Target, bacterial sulfite reductase: MADKMSVEAIADAMFNIVKQYAGKKRYKAGDLTKEILSTYGDKVDKQDCKTAIRTLMDSGRCIYGYAGGSFIALPGTEGAAKG

Starting antibody Fv, with heavy (HC) and light (LC) chains each numbered sequentially: VH: QVQLVQSGAEVKKPGSSVKVSCKASGYTDPYGDISWVRQAPGQGLEWMGRIVLVIDIANYAQKFQGRVTITADKSTSTAYMELSSLRSEDTAVYYCARSDFFDLDYSDSGYWGQGTTVTVSS VL: QSVLTQPPSASGTPGQRVTISCSGSSSNIGANDVNWYQQLPGTAPKLLIYDNDDRARGVPDRFSGSKSGTSASLAISGLQSEDEADYYCAAYDTSLEGDVFGGGIKLTVL

Backbone model:
Amino acid sequence: MADKMSVEAIADAMFNIVKQYAGKKRYKAGDLTKEILSTYGDKVDKQDCKTAIRTLMDSGRCIYGYAGGSFIALPGTEGAAKG
Amino acid sequence: QVQLVQSGAEVKKPGSSVKVSCKASGYTDPYGDISWVRQAPGQGLEWMGRIVLVIDIANYAQKFQGRVTITADKSTSTAYMELSSLRSEDTAVYYCARSDFFDLDYSDSGYWGQGTTVTVSS
Amino acid sequence: QSVLTQPPSASGTPGQRVTISCSGSSSNIGANDVNWYQQLPGTAPKLLIYDNDDRARGVPDRFSGSKSGTSASLAISGLQSEDEADYYCAAYDTSLEGDVFGGGIKLTVL
Repeated sequence: MADKMSVEAIADAMFNIVKQYAGKKRYKAGDLTKEILSTYGDKVDKQDCKTAIRTLMDSGRCIYGYAGGSFIALPGTEGAAKG
Repeated sequence: QVQLVQSGAEVKKPGSSVKVSCKASGYTDPYGDISWVRQAPGQGLEWMGRIVLVIDIANYAQKFQGRVTITADKSTSTAYMELSSLRSEDTAVYYCARSDFFDLDYSDSGYWGQGTTVTVSS
Repeated sequence: QSVLTQPPSASGTPGQRVTISCSGSSSNIGANDVNWYQQLPGTAPKLLIYDNDDRARGVPDRFSGSKSGTSASLAISGLQSEDEADYYCAAYDTSLEGDVFGGGIKLTVL
């Protein structure tokens, strides 16, 4: 069995993707999940990805953005929702 | 899992208004949005507008601007669409459709209400 | 006239592969992802394909979507009688700031 990534490690990987592409590409939750599944294969699953995204949102590390569709944003970035 | 239940059929006179409700039963995502789509008899689907729940902002198709109001009551998990100045051409089935932010199972717009028939006749 | 263009009808026989087209513009399909909906007679629409080519939960893999430029396609392989329905493409349009639908296509299974 491959070693599983913790939810915290998945969240950190997702945060780094969002940070790297801030101002360049808007990531939907599904897009981010697909990228993580593709990168880490058997080490991750969809439910842990969902939990990781929820953790990022609940903690305020990422916030909701809307620009013709929902996306994950960094606090204080273009298109972030007023809440 | 989540079901959208709409209010019952309505028969209205021209010039009046109709308000259709759409209640979510089950768990719902606070970051979701709700669209209203109608379908006249024998016709295709027509998008009317959307409300983005977390920011409580609605936007409308230009055709309906000034006649439609979309609102949501988070405490009851219910959205509303009100269409005023009704005409016979507004006779249609009105659907609500919900898209949840955390729906990662490939059904991002998979929650549709059963539809509400509105008949406008004199 | 619908913003996205679909042929009004198509037909096929059981086991056949059919392809349903959807034509848009740079402000909708060219800029944004395409969804496909199935509507069986007397029922609400059901999401089949989202984000151009991803199948919704529970949708058989004989349904597939694709997008090229300002056009999109839905393919149904191994056609079955229960596939007889209306099919709609949809996308966000940045110029209109709202969703737009195709006019729908009636698929008949002979």

All structures and binding effects described here were inferred by computation, not observed in experiments.

## Variant 1: HC 55 and 101

HC I55→R/F101→L ranked about the same as the starting design, which remained the running best. In CDR-H3, HC L101 kept the phenylalanine's contacts with target A29, M57, Y64 and S70 but lost F71 and I72. In CDR-H2, HC R55 only grazed target A81, where isoleucine had packed. New polar contacts, from HC D29 to target R54 and HC Y31 to target D58, may have offset these losses.

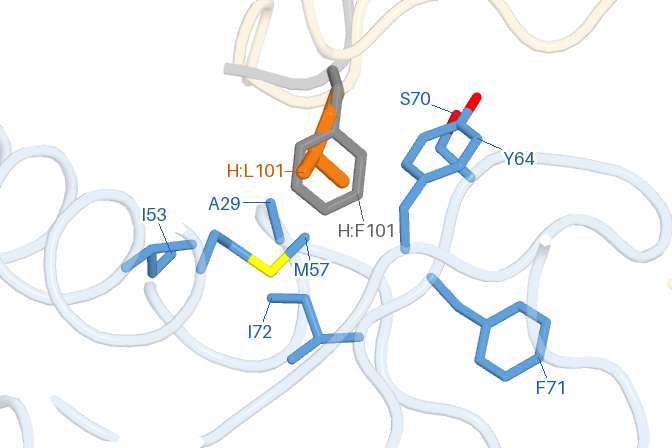
HC F101→L near target M57, Y64 and F71, with the old side chain gray, the new one orange and target residues blue. These views use one predicted model apiece and draw its polar contacts as dashes; only those that persist from model to model count as bonds in the text.

## Variant 2: HC 32 and LC 32

HC G32→Y/LC N32→Y was predicted to improve binding and became the running best. In CDR-L1, LC Y32 lay against target R26 and A67, a surface the shorter asparagine had not engaged. HC 32 made no lasting target contact before or after. Elsewhere, HC D29 gained a salt bridge to target R54, and HC F101 reached target I53. The LC ring offered a plausible explanation, although neither substitution was tested alone.

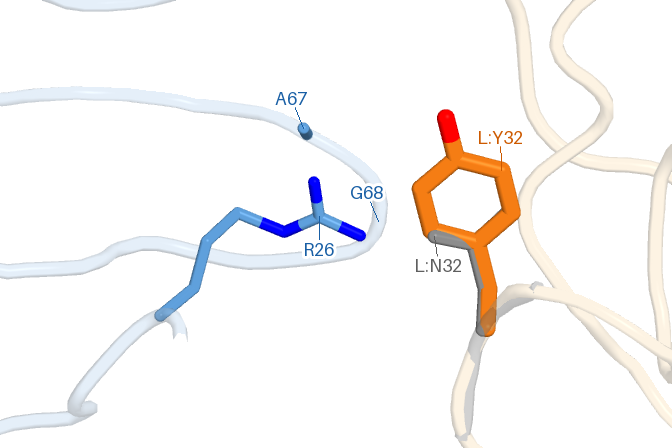
LC N32→Y beside target R26, A67 and G68, with the old binder overlaid on the new pose.

## Variant 3: HC 32 and LC 32

Predicted affinity fell with HC Y32→P/LC Y32→S. The small LC serine lost the packing against target R26 and A67, and the salt bridge from HC D29 to target R54 disappeared. HC P32 had no stable target contact, but proline may have constrained CDR-H1 unfavorably. Both tyrosines were retained.

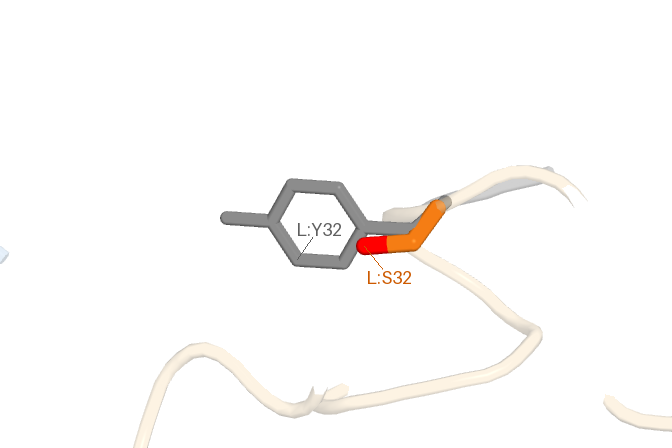
LC Y32→S, with the old binder overlaid on the new pose and no target residue near enough to draw.

## Variant 4: HC 101 and 102

HC F101→M/F102→D ranked far worse. The two rings had covered a largely nonpolar patch, HC F101 spanning target residues including M57, Y64 and F71, and HC F102 resting on target I53 and R54. The variant could not be placed reliably, so the cost of putting a carboxylate on that patch was only a possible explanation.

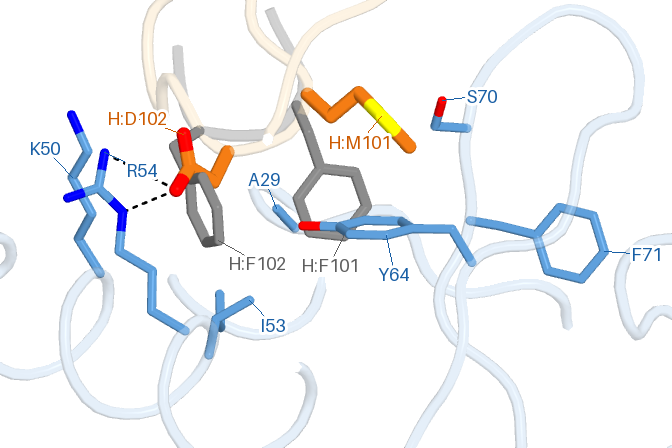
HC F101→M/F102→D with target I53, R54, Y64 and F71.

## Variant 5: HC 50 and 102

With HC R50→G/F102→R, the design was expected to be a much weaker binder. Glycine removed a CDR-H2 side chain that had packed against and hydrogen-bonded to target Y66. HC R102 introduced positive charge where target K50 and R54 might repel it, though no dependable complex emerged to show this.

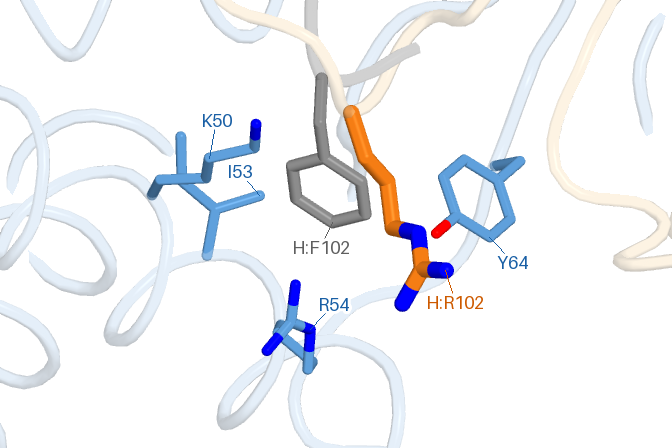
HC F102→R with target K50, I53, R54 and Y64.

## Variant 6: HC 31, HC 104 and LC 92

Predicted affinity fell sharply for HC Y31→R/HC L104→G/LC Y92→I. HC Y31 had touched target M57 and hydrogen-bonded to D58, HC L104 had covered target A29, G30, T33, K46 and K50, and LC Y92 had lain against target A67 and G68. Disturbing all three patches probably cost too much packing, but the new binding geometry was uncertain.

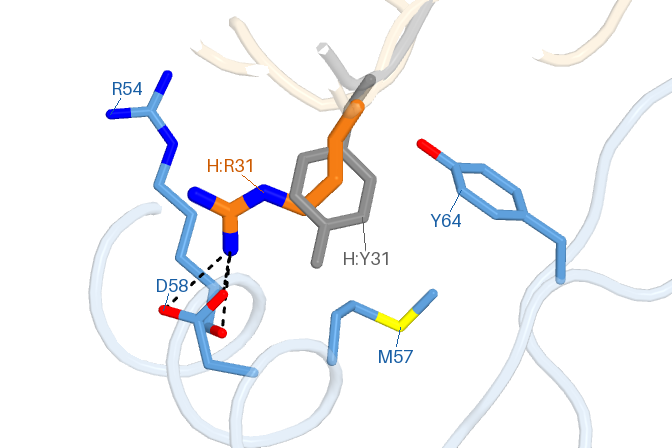
HC Y31→R with target R54, M57, D58 and Y64.

## Variant 7: HC 56 and 102

HC D56→G/F102→L left predicted affinity essentially unchanged and was not carried forward. HC L102 packed against target I53 and R54, as phenylalanine had, and also against K50, suggesting that an aliphatic side chain could serve here. Neither residue at HC 56 engaged the target consistently.

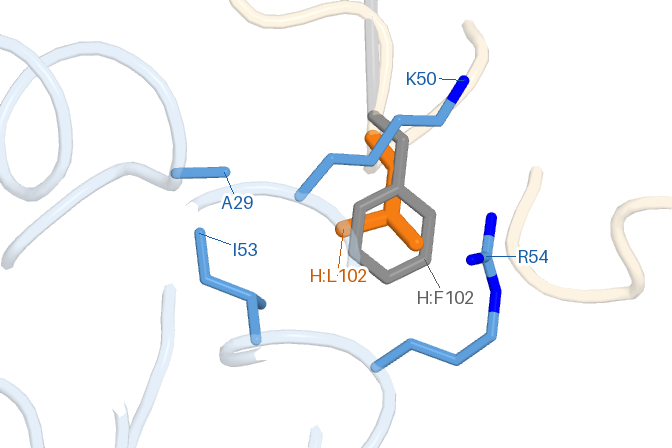
HC F102→L among target A29, K50, I53 and R54.

## Variant 8: HC 29, 57 and 101

HC D29→S/I57→G/F101→D was predicted to impair binding. HC S29 lost the salt bridge to target R54, and HC G57 lost faint contacts with target A81 and G83. Of the broad patch under HC F101, aspartate retained only target S70, to which it hydrogen-bonded. The binder also shifted, consistent with a small charged group fitting this hydrophobic site poorly.

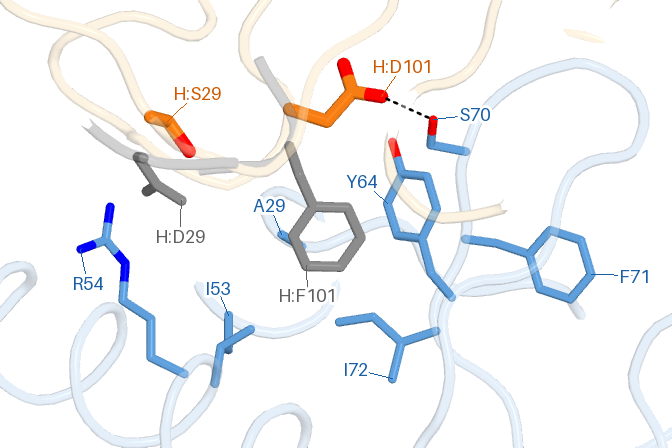
HC D29→S/F101→D with target R54, Y64, S70 and F71.

## Variant 9: HC 29 and LC 31

HC D29→T/LC A31→Q ranked worse. Neutral HC T29 merely brushed target R54 where aspartate had formed a salt bridge, and LC Q31 lost alanine's slight contact with target R26. LC Y32 and LC Y92 both came away from target A67. Either the missing charge pair or the looser LC packing could have been responsible.

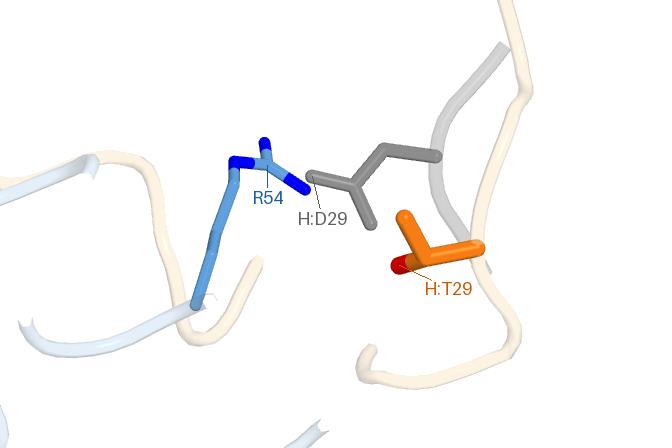
HC D29→T beside target R54.

## Variant 10: HC 29, HC 31 and LC 32

A much weaker binder was expected from HC D29→W/HC Y31→R/LC Y32→F. The CDR-H1 substitutions replaced the polar partners of target R54 and D58, while LC F32 kept a ring at the position that had met target R26 and A67. The HC changes were chemically harsher, but without a trustworthy pose the cause stayed open.

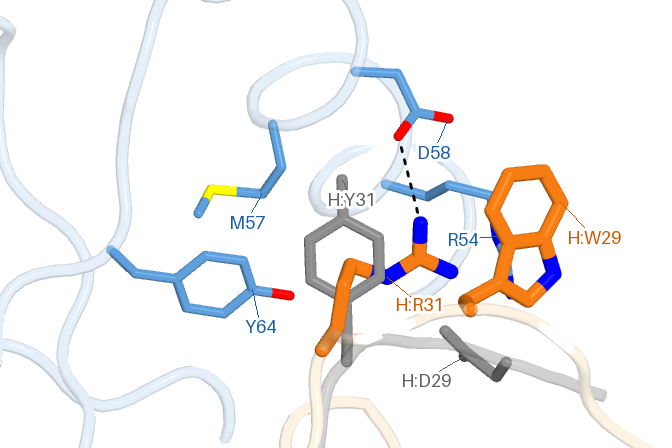
HC D29→W/Y31→R with target R54, M57, D58 and Y64.

## Variant 11: HC 31, HC 101 and LC 32

HC Y31→F/HC F101→H/LC Y32→F was predicted to impair binding severely. HC F31 lacked the hydroxyl for hydrogen bonding to target D58, and HC H101 offered a more polar ring to the patch around target M57 and Y64. No reliable complex was obtained, but preserving aromatic rings was apparently not enough.

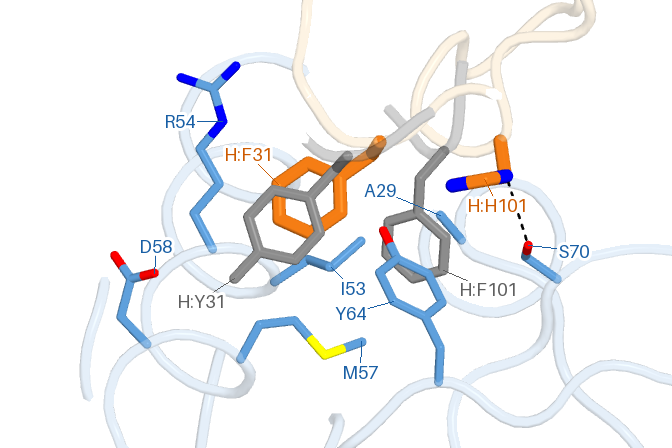
HC Y31→F/F101→H with target M57, D58, Y64 and S70.

## Variant 12: HC 101 and LC 92

For HC F101→L/LC Y92→I, predicted affinity fell. HC L101 held only target Y64 from the former patch, and in CDR-L3, LC I92 skimmed target G68 and G69 where tyrosine had packed against A67 and G68. HC D105 also lost its salt bridge to target K46. Since variant 1 had tolerated HC L101, losing the LC ring may have mattered, alone or in combination.

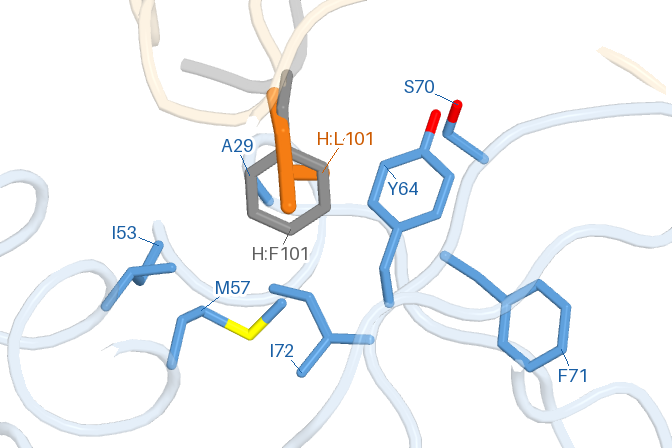
HC F101→L with target M57, Y64, F71 and I72.

## Variant 13: HC 29, 31 and 54

HC D29→G/Y31→S/V54→N ranked far worse than the running best. It cut back the CDR-H1 side chains that had engaged target R54, M57 and D58, and swapped a valine lying against target Y64 for a polar amide. Both charge pairing and packing probably suffered, although the binder's placement was unresolved.

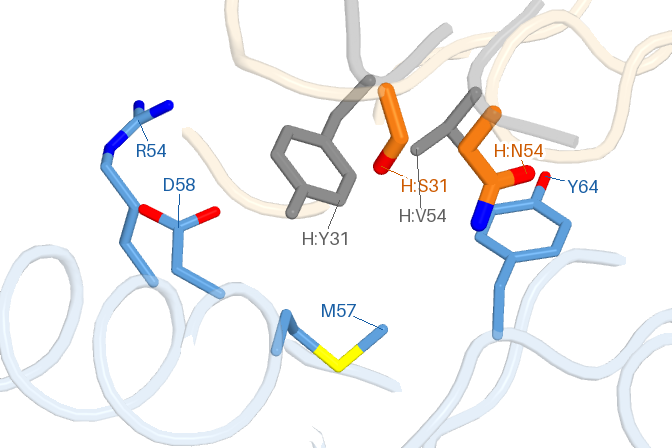
HC Y31→S/V54→N with target M57, D58 and Y64, the variant overlaid on the earlier design's pose.

## Variant 14: HC 52, 55 and 106

HC V52→I/I55→R/Y106→T was expected to be a stronger binder and became the running best. HC I52 kept valine's contacts with target Y64 and Y66, perhaps filling the space better with its extra carbon. HC R55 retained target A81 but not Y64, and HC 106 had no persistent contact in either form. LC Y92 gained a hydrogen bond to the backbone of target G83. These modest changes did not single out a cause.

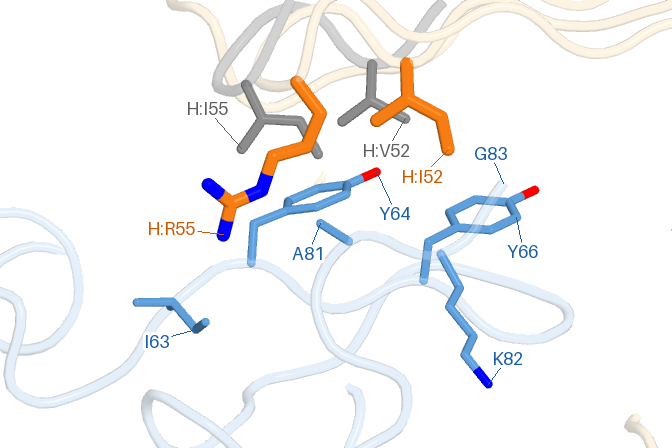
HC V52→I/I55→R near target Y64, Y66, A81 and G83.

## Variant 15: HC 33, 52 and 102

The design carrying HC D33→Y/I52→Y/F102→D ranked worse. HC D102 gave up the packing against target K50, I53 and R54 for marginal contact with A29 and G30. HC Y33 spread over target Y64, G65 and Y66, while HC Y52 exchanged target Y66 for I63. The binder shifted, possibly to accommodate the larger rings, and HC R50 lost its hydrogen bond to target Y66.

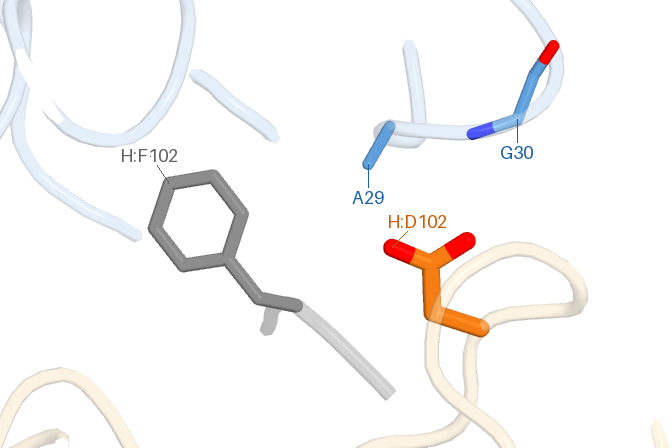
HC F102→D near target A29 and G30, with the old binder overlaid on the new pose.

## Variant 16: HC 99, 101 and 102

Predicted affinity rose with HC S99→R/F101→L/F102→L, making it the running best. Where serine had made no stable contact, HC R99 hydrogen-bonded through its backbone to target Y64, bonded to the backbone of target Y66 and packed against G69. The leucines preserved most of the rings' contacts, though HC L101 lost target A29 and I53. Hydrogen bonds involving backbone atoms also formed from HC Y31 to target D58 and HC D33 to target Y64, while those from HC R50 to target Y66 and LC Y92 to target G83 disappeared. Neither leucine had accompanied a gain before, so the new polar network was a plausible, unproven contributor.

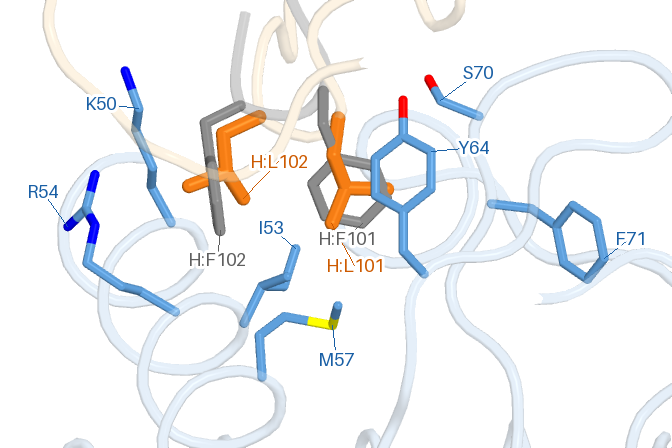
HC F101→L/F102→L among target I53, R54, M57 and Y64.

## Variant 17: HC 32, 99 and 102

HC Y32→K/R99→I/L102→Y was predicted to impair binding greatly. HC I99 could not reproduce arginine's side-chain bond to the backbone of target Y66, and HC Y102 brought a hydroxyl to the site along target K50, I53 and R54. HC Y32 had only grazed target Y64. The modelled complex was too uncertain to separate these effects.

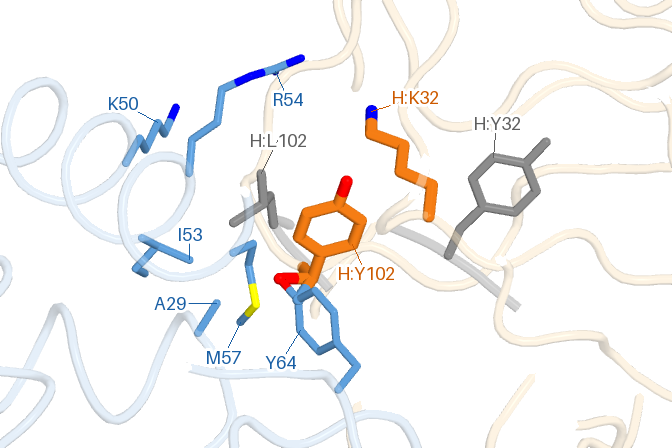
HC Y32→K/L102→Y with target K50, I53, R54 and Y64.

## The resulting design

Variant 16 was the overall best and ranked far better than the start, with a confidently predicted interface. It carried HC G32→Y/V52→I/I55→R/S99→R/F101→L/F102→L/Y106→T and LC N32→Y.

Final sequence: VH: QVQLVQSGAEVKKPGSSVKVSCKASGYTDPYYDISWVRQAPGQGLEWMGRIILVRDIANYAQKFQGRVTITADKSTSTAYMELSSLRSEDTAVYYCARRDLLDLDTSDSGYWGQGTTVTVSS VL: QSVLTQPPSASGTPGQRVTISCSGSSSNIGAYDVNWYQQLPGTAPKLLIYDNDDRARGVPDRFSGSKSGTSASLAISGLQSEDEADYYCAAYDTSLEGDVFGGGIKLTVL

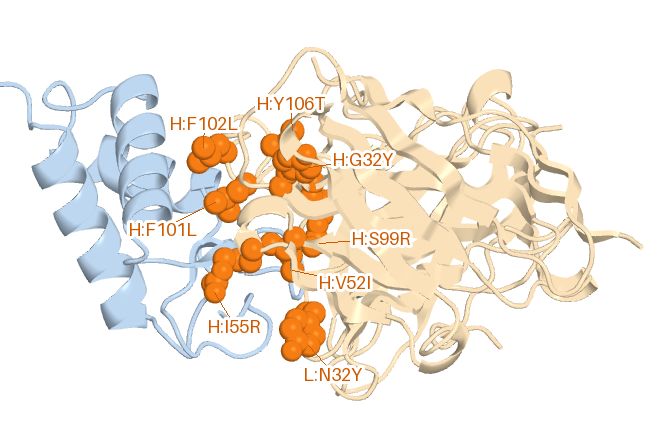
The whole final complex, with the target pale blue, the binder pale orange and side chains that differ from the start as orange spheres.

## What the predictions favored

Substitutions always came in groups, so preferences at single positions remained inferences. The predictions favored phenylalanine or leucine at HC 101, against target M57, Y64, F71 and I72, and at HC 102, against target K50, I53 and R54. Beside this hydrophobic core, the best design engaged target Y64 and Y66 with branched, nonpolar HC I52, packing from HC R50, and hydrogen bonds from HC D33 and HC R99.

Around the edge, they favored acidic HC D29 opposite target R54, and HC Y31 for combined packing and hydrogen bonding at target M57 and D58. Tyrosines at LC 32 and LC 92 covered the target loop around A67, while acidic HC D105 and LC D51 paired with target K46 and K28, respectively.

The predictions argued against charged or more polar side chains at HC 101 and 102, and against replacing HC D29, HC Y31, LC Y32 or LC Y92. Every variant containing such a change ranked worse.